# Antibody variants against arsenate-mycothiol transferase ArsC2

Target, bacterial ArsC2: MKRKVAFVCVHNSCRSQMAEGWAKKLGSDVLEAYSAGTEKYPEVKPLAVQVMEEAGVDMSDHHPKLLSDIPAEVDILITMGCNVECPYVPCQHIEDWGLTDPSGGPIEDYRKTRDIIKEKVEDLIQRVKNNQI

Starting antibody Fv, with heavy and light chains each numbered sequentially: VH: EVKLEESGGGLVQAGGSMKLSCVASGFTFTQYFTNWVRQSPEKGLEWVAEIIALYPTVATHYAESVKGRFSISRDDSRSTVYLQMNNLRAEDTGIYYCTRINPTWYYAMDYWGQGTSVTVSS VL: DIVLTQSPASLAVSPGQRATISCRPSESLSYYAYNYLNWFQQKPGQPPKLLIYAASKLASGVPARFTGSGSGTDFSLNIHPMEEDDIAMYFCQQTYRKPKTFGGGTKLEIK

A model of the two together, with the target as the first chain:
Amino acid sequence: MKRKVAFVCVHNSCRSQMAEGWAKKLGSDVLEAYSAGTEKYPEVKPLAVQVMEEAGVDMSDHHPKLLSDIPAEVDILITMGCNVECPYVPCQHIEDWGLTDPSGGPIEDYRKTRDIIKEKVEDLIQRVKNNQI
Amino acid sequence: EVKLEESGGGLVQAGGSMKLSCVASGFTFTQYFTNWVRQSPEKGLEWVAEIIALYPTVATHYAESVKGRFSISRDDSRSTVYLQMNNLRAEDTGIYYCTRINPTWYYAMDYWGQGTSVTVSS
Amino acid sequence: DIVLTQSPASLAVSPGQRATISCRPSESLSYYAYNYLNWFQQKPGQPPKLLIYAASKLASGVPARFTGSGSGTDFSLNIHPMEEDDIAMYFCQQTYRKPKTFGGGTKLEIK
């Protein structure tokens, strides 16, 4: 049975979008992946789209969403290092990945973030498959 | 049956220390989180502290009135939550409840222990 | 801190009738679709017991005569029909922001 996972950052324009992209590509057999922001934002950062496409992840159907646009309850909540204080989304398992926001920096910062997120998603998938969460 | 059993309360002089324990049973301890809440005639119900799982560690939060003096911790192997209370004041007098946080019920306090009484004398 | 103002402080209701208790937070407890307001019942010598979570959701084992409603800054607990077993203190509580806070309570009695 697939586990619902929500990746959350402030704007849902970069880090959480990369995480959703990786989770859909690598873990669709065990994960139902969503992403959302706590504040409205108009588009996924172009550099985030570019670096994910470099890695073979199609982001063409991705757009920023708010928490109200995803399931009200999820099995796993992953925060990307947001500074936004609560409220907590209802779920059984919570992680914070503490990622630096690459926005406003050079494309290489986006590539580093992309690759760190890939590793964390791979680890998450493995922990789900092993019933560790 | 879900059970939370507090112990360790009693009489203590102002400036003293005390450690409360909360033993949990009847549920998968690692899937839930814990508050301490206290109750007194003067202040009513007052949230004191929480400990929540935030893989790979825990997050702890405290009411401002106890920050720096109280420390919440948990031992998963014993299904037990602790509240270390230091530099106690008369205002800390009350009944201390251990409460279970249900993360899928909007973090509601869905089960409470019977409480342990703490009296801080001057 | 979010202050929860309950009214009335005391209420007497005849068995079979409706009791209504109000809780008004100093700021909104609604975050998108989520309402972070809970209701508790406390009888003498006992810990509080959760009745309603998320403003309107009934906790396990709680009779359907308890209903919660409201959003934002205006919430209500309704008890209908009132029974003698419902004599207690009732508290609202928010988990939207830390510190988590409780209302001052409403004493419900038989009229």

All structures and binding effects here are computed rather than measured, so they may be mistaken.

## Heavy p.Leu54Arg + light p.Tyr32Phe

How does this variant compare with the starting design?

Prediction: Computed binding goes up, and this becomes the baseline. The start has no reliable pose. Now heavy Arg54, in CDR-H2, forms a salt bridge with target Asp96, hydrogen-bonds to Thr79 and lies against Cys86 and Ile94. Light Phe32, in CDR-L1, rests on target Leu66, Leu67 and Ser68. Charge pairing and a greasier ring beside leucines could both help.

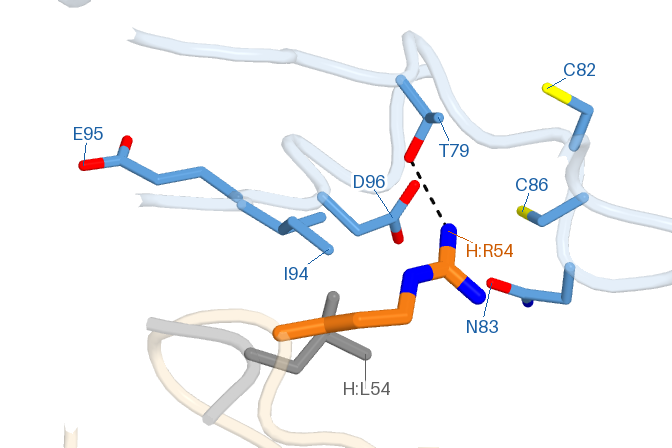
Heavy p.Leu54Arg near target Thr79, Cys86, Ile94 and Asp96, with the old side chain gray, the new orange and target residues blue. These views use one predicted model apiece and draw its polar contacts as dashes; some don't hold up in repeat predictions, and the text doesn't count them.

## Heavy p.Tyr106Asn + light p.Tyr34Phe

What follows from replacing these two tyrosines?

Prediction: Binding is predicted to be much weaker, with no dependable pose, so the baseline stays. Heavy Tyr106, in CDR-H3, and light Tyr34 both touch target Pro90, and aromatic rings suit proline's flat face. Asparagine lacks a ring, while phenylalanine lacks the hydroxyl that probably makes Tyr34's hydrogen bond to the target Ala72 backbone.

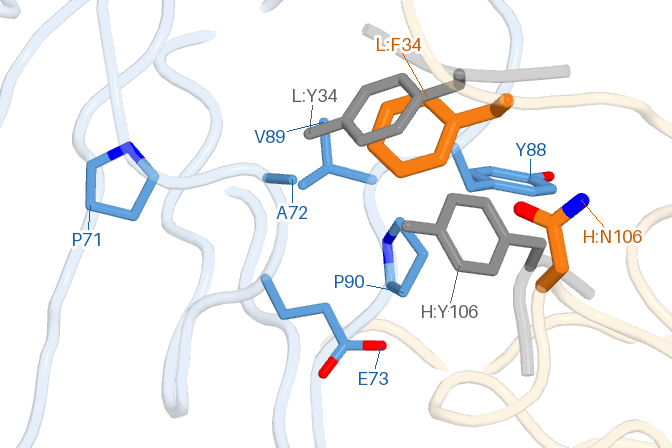
Light p.Tyr34Phe + heavy p.Tyr106Asn near target Ala72 and Pro90.

## Heavy p.Arg54His + heavy p.Tyr106His + light p.Lys100Met

How do two histidines and a methionine fare?

Prediction: Computed binding drops sharply and the pose becomes uncertain; the variant is discarded. Histidine is shorter than heavy Arg54 and offers target Pro90 a smaller, more polar ring than heavy Tyr106. Light Lys100, in CDR-L3, which lies against target Tyr88, loses its charge. Any of these could matter.

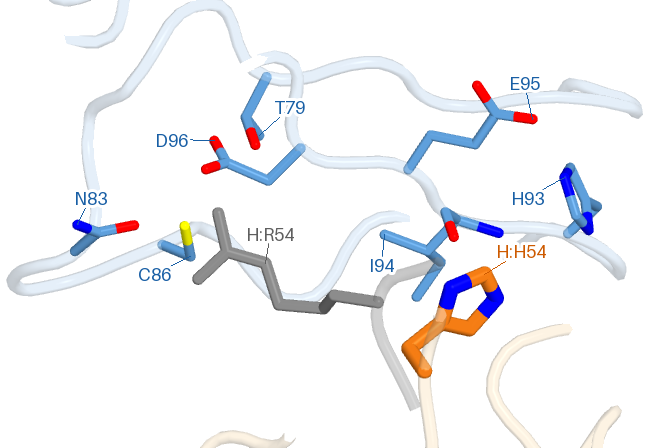
Heavy p.Arg54His, overlaid on the baseline pose, near target Thr79, Ile94 and Asp96.

## Heavy p.Tyr106Asn + heavy p.Tyr107Asn + light p.Phe32Leu

What happens when three rings give way to smaller side chains?

Prediction: Predicted binding is far weaker, without a convincing pose, and the baseline holds. Heavy Tyr107 touches target Tyr88, Val89 and Ile94 and hydrogen-bonds to the Val89 backbone. Two small amides probably cover this nonpolar patch and Pro90 poorly, while light Leu32 offers target Leu66 and Leu67 less surface.

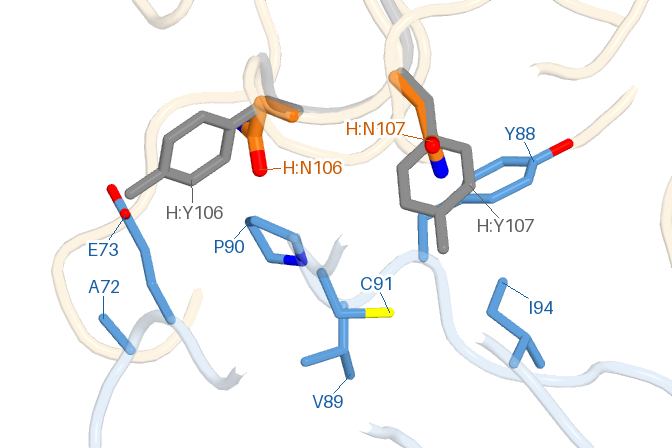
Heavy p.Tyr107Asn + heavy p.Tyr106Asn, overlaid on the baseline pose, near target Tyr88, Pro90 and Ile94.

## Heavy p.Phe33Tyr + heavy p.Arg54Ser + heavy p.Tyr106Ser

What do three new hydroxyl-bearing residues do?

Prediction: Computed binding goes down steeply, leaving no trustworthy pose or reason to change baseline. Heavy Phe33, in CDR-H1, sits against target Ile94, where a hydroxyl may be unwelcome. The serines likely leave gaps beside target Ile94 and Pro90.

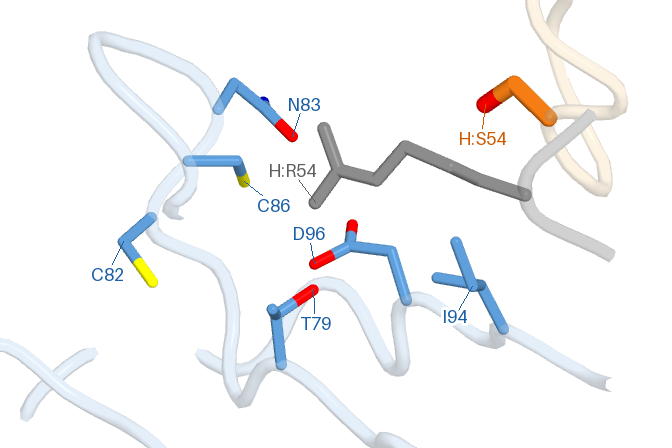
Heavy p.Arg54Ser, overlaid on the baseline pose, near target Cys86, Ile94 and Asp96.

## Heavy p.Tyr106Phe + light p.Tyr34Lys

Which way does this pair move binding?

Prediction: Computed binding goes far down, no pose is dependable, and the pair is dropped. Heavy Phe106 keeps a ring for target Pro90, so light Lys34 is the likelier cause, though unproven: it brings a flexible, charged chain to nonpolar target Ala72 and Pro90.

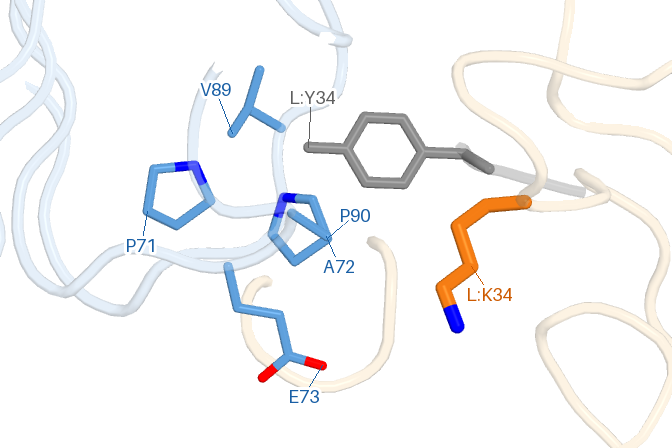
Light p.Tyr34Lys, overlaid on the baseline pose, near target Ala72 and Pro90.

## Heavy p.Tyr107Phe + light p.Tyr31Asn + light p.Thr95Asn

What comes of one phenylalanine and two asparagines?

Prediction: Much weaker binding is predicted, with an uncertain pose, and the baseline remains. Heavy Phe107 retains its ring, and light Thr95 only grazes target Tyr88 in the baseline. Removing light Tyr31's ring from target Leu67 is a plausible cost.

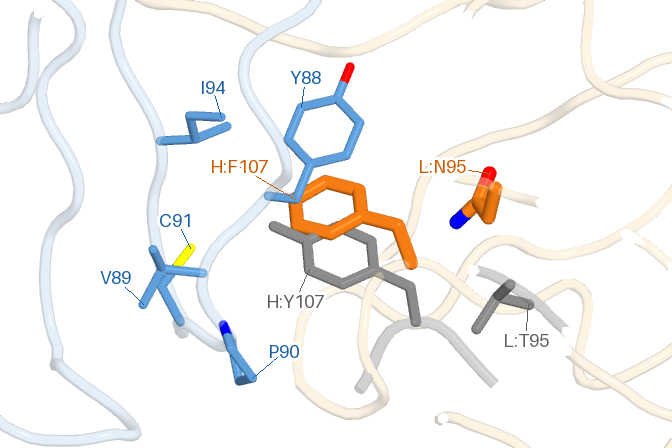
Heavy p.Tyr107Phe + light p.Thr95Asn near target Tyr88, Val89 and Ile94.

## Heavy p.Pro103Val + light p.Tyr96Glu

How does the complex respond to changes in both third loops?

Prediction: Computed binding falls a long way and no reliable pose emerges; neither replacement is kept. Heavy Pro103 makes a backbone-to-backbone hydrogen bond with target Cys91, which proline's rigidity may help position. Light Tyr96 merely brushes target Tyr88, though glutamate adds a charge there.

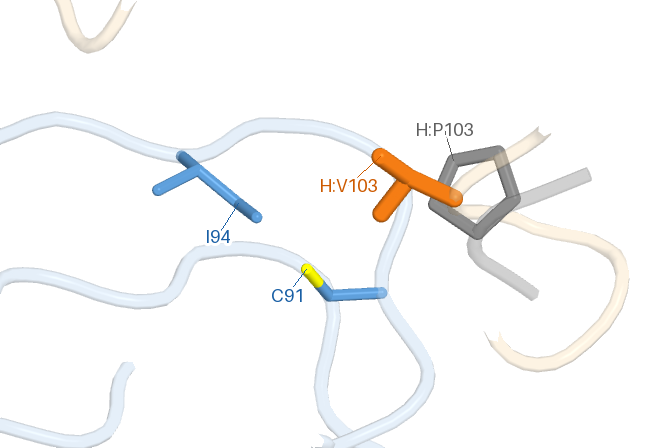
Heavy p.Pro103Val near target Cys91 and Ile94.

## Heavy p.Arg54Met + heavy p.Pro103Trp

What is the effect of two large hydrophobic residues?

Prediction: The variant is set aside, with far weaker predicted binding and no convincing pose. Heavy Met54 cannot pair with target Asp96 but could still pack on Ile94. Bulky heavy Trp103 may distort the loop where it meets target Cys91.

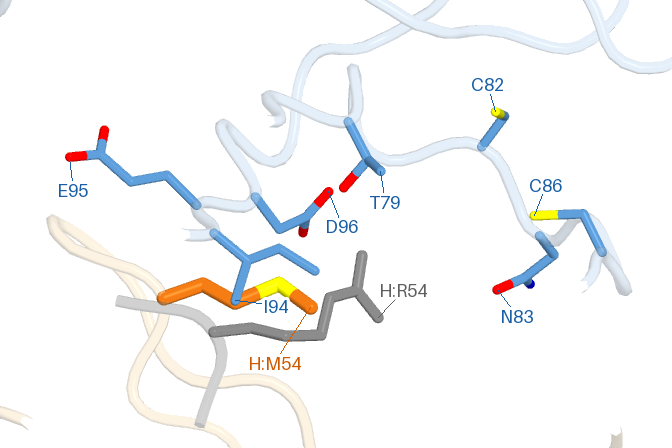
Heavy p.Arg54Met near target Cys86, Ile94 and Asp96.

## Heavy p.Glu50Leu + light p.Tyr34Phe

What if two polar groups are removed?

Prediction: Computed binding goes down heavily, the pose is unresolved, and the baseline stands. Leucine cannot reproduce the hydrogen bond from heavy Glu50, in CDR-H2, to target Tyr88. Light Phe34 again lacks a hydroxyl for target Ala72, and its recurrence makes it a suspect.

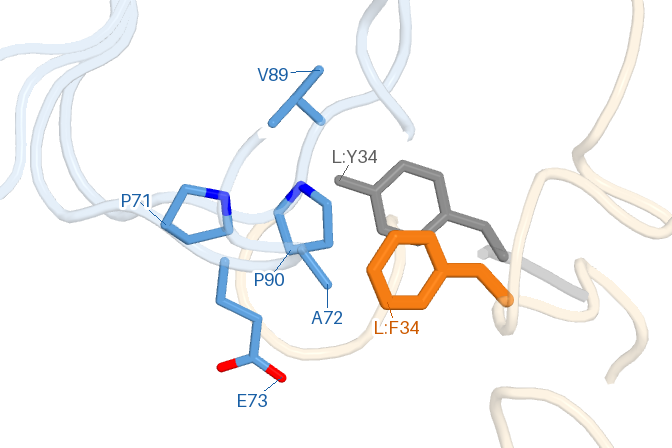
Light p.Tyr34Phe, overlaid on the baseline pose, near target Ala72 and Pro90.

## Heavy p.Glu50Lys + heavy p.Thr104Arg

How do two positive side chains fare?

Prediction: Predicted binding is much weaker, with no dependable pose, so neither is adopted. Heavy Lys50 reverses the charge beside target Tyr88. Heavy Thr104 sits against target Cys91 and Gln92, where arginine may be too large.

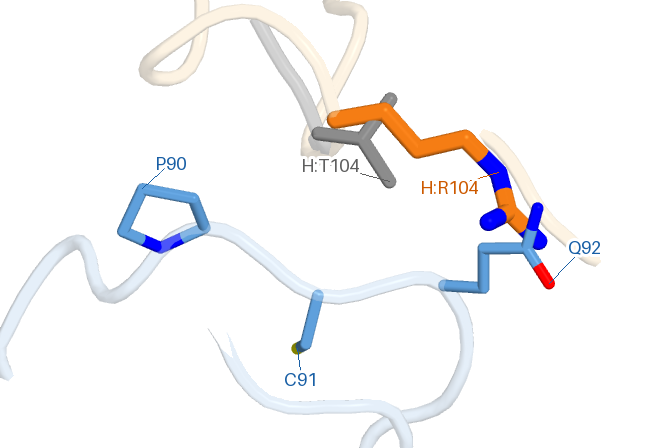
Heavy p.Thr104Arg, overlaid on the baseline pose, near target Cys91 and Gln92.

## Heavy p.Ala53Val + heavy p.Arg54Ile

What do two branched residues do in CDR-H2?

Prediction: Stronger binding is predicted, making this the baseline. Heavy Val53, like alanine, hardly reaches target Ile94. Heavy Ile54 gives up the salt bridge and Thr79 hydrogen bond but packs against target Tyr88, Ile94, Glu95 and Asp96. Close packing may compensate, and since the starting leucine gave no reliable pose, shape or context probably matters beyond greasiness.

Heavy Tyr55, light Phe32 and light Tyr34 gain contacts with target His93, Thr38 and Val89, respectively. Target Tyr88 loses its hydrogen bond to heavy Glu50 and its packing against light Tyr36.

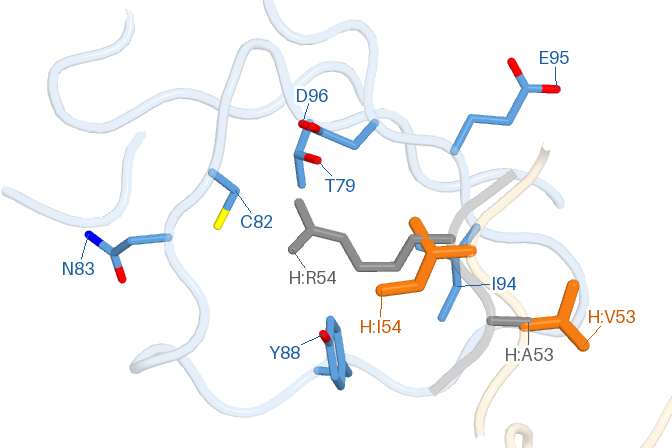
Heavy p.Arg54Ile + heavy p.Ala53Val near target Tyr88, Ile94, Glu95 and Asp96.

## Light p.Tyr36Lys + light p.Tyr96Met

What results from exchanging these light-chain rings?

Prediction: Computed binding goes down sharply, and the baseline is retained. Both tyrosines rest on target Pro87, and light Tyr36 also hydrogen-bonds to the target Tyr88 backbone. Lys36 only skims Tyr88 and Met96 makes no lasting contact, suggesting that uncovering Pro87 is costly. Light Tyr34's hydrogen bond shifts from the target Ala72 backbone to that of Tyr88, while heavy Gln31 and Ile54 lose their links to target Gln92 and Tyr88, respectively.

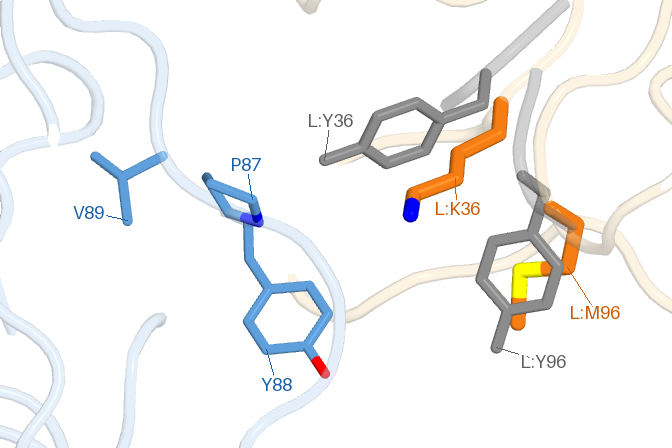
Light p.Tyr36Lys + light p.Tyr96Met near target Pro87, Tyr88 and Val89.

## Heavy p.Gln31Arg + heavy p.Thr104Ser + heavy p.Tyr107Phe

How does this heavy-chain trio compare?

Prediction: Computed binding goes up, and all three are kept. Heavy Ser104 trades threonine's packing on target Gln92 for hydrogen bonding to the Cys91 backbone, perhaps because a smaller residue can approach closer. Heavy Phe107 still packs on target Tyr88 and Ile94, without tyrosine's hydrogen bonds to the Val89 and Cys91 backbone.

Heavy Arg31 loses glutamine's backbone hydrogen bond to target Gln92 and just brushes Gln92 and Ile133, while heavy Ile54 leaves target Tyr88. Serine's new bonds may explain the gain, but no variant isolates them.

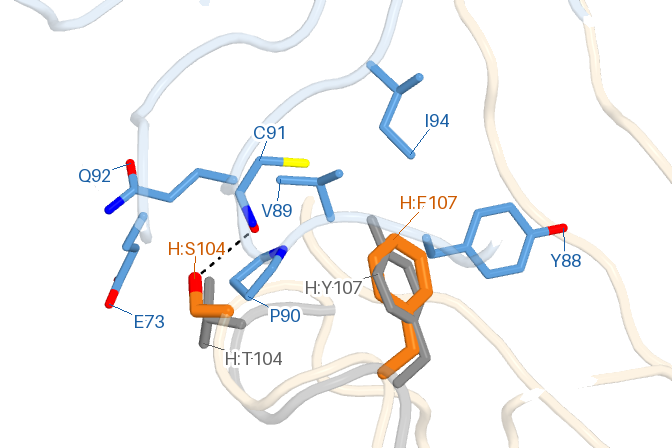
Heavy p.Tyr107Phe + heavy p.Thr104Ser near target Tyr88, Cys91, Gln92 and Ile94.

## What the target wants

The best design combines heavy p.Gln31Arg + p.Ala53Val + p.Leu54Ile + p.Thr104Ser + p.Tyr107Phe with light p.Tyr32Phe. Its predicted binding is far stronger than the start's, with moderate confidence in the interface.

Final sequence: VH: EVKLEESGGGLVQAGGSMKLSCVASGFTFTRYFTNWVRQSPEKGLEWVAEIIVIYPTVATHYAESVKGRFSISRDDSRSTVYLQMNNLRAEDTGIYYCTRINPSWYFAMDYWGQGTSVTVSS VL: DIVLTQSPASLAVSPGQRATISCRPSESLSYFAYNYLNWFQQKPGQPPKLLIYAASKLASGVPARFTGSGSGTDFSLNIHPMEEDDIAMYFCQQTYRKPKTFGGGTKLEIK

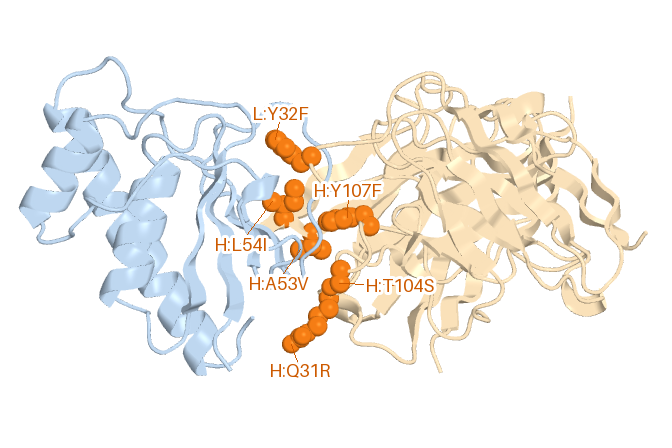
The final complex, with the target pale blue, the binder pale orange and side chains differing from the start as orange spheres.

The predictions favor aromatic cover for the target's nonpolar surface: light Tyr36 and Tyr96 on Pro87, light Tyr34 and heavy Tyr106 on Pro90, and light Tyr31 and Phe32 on Leu67. Target Ile94 suits the hydrophobic heavy Phe33, Ile54 and Phe107, with no salt bridge to Asp96 required.

They also favor hydrogen bonds to the target backbone: heavy Pro103 and a small Ser104 at Cys91, heavy Tyr55 at Ile94, and light Tyr34 and Tyr36 at Ala72 and Tyr88. They disfavor small polar or charged substitutes for the rings, loss of light Tyr34's hydroxyl, and bulk at heavy 103 or 104, although each of these was tested only alongside other replacements.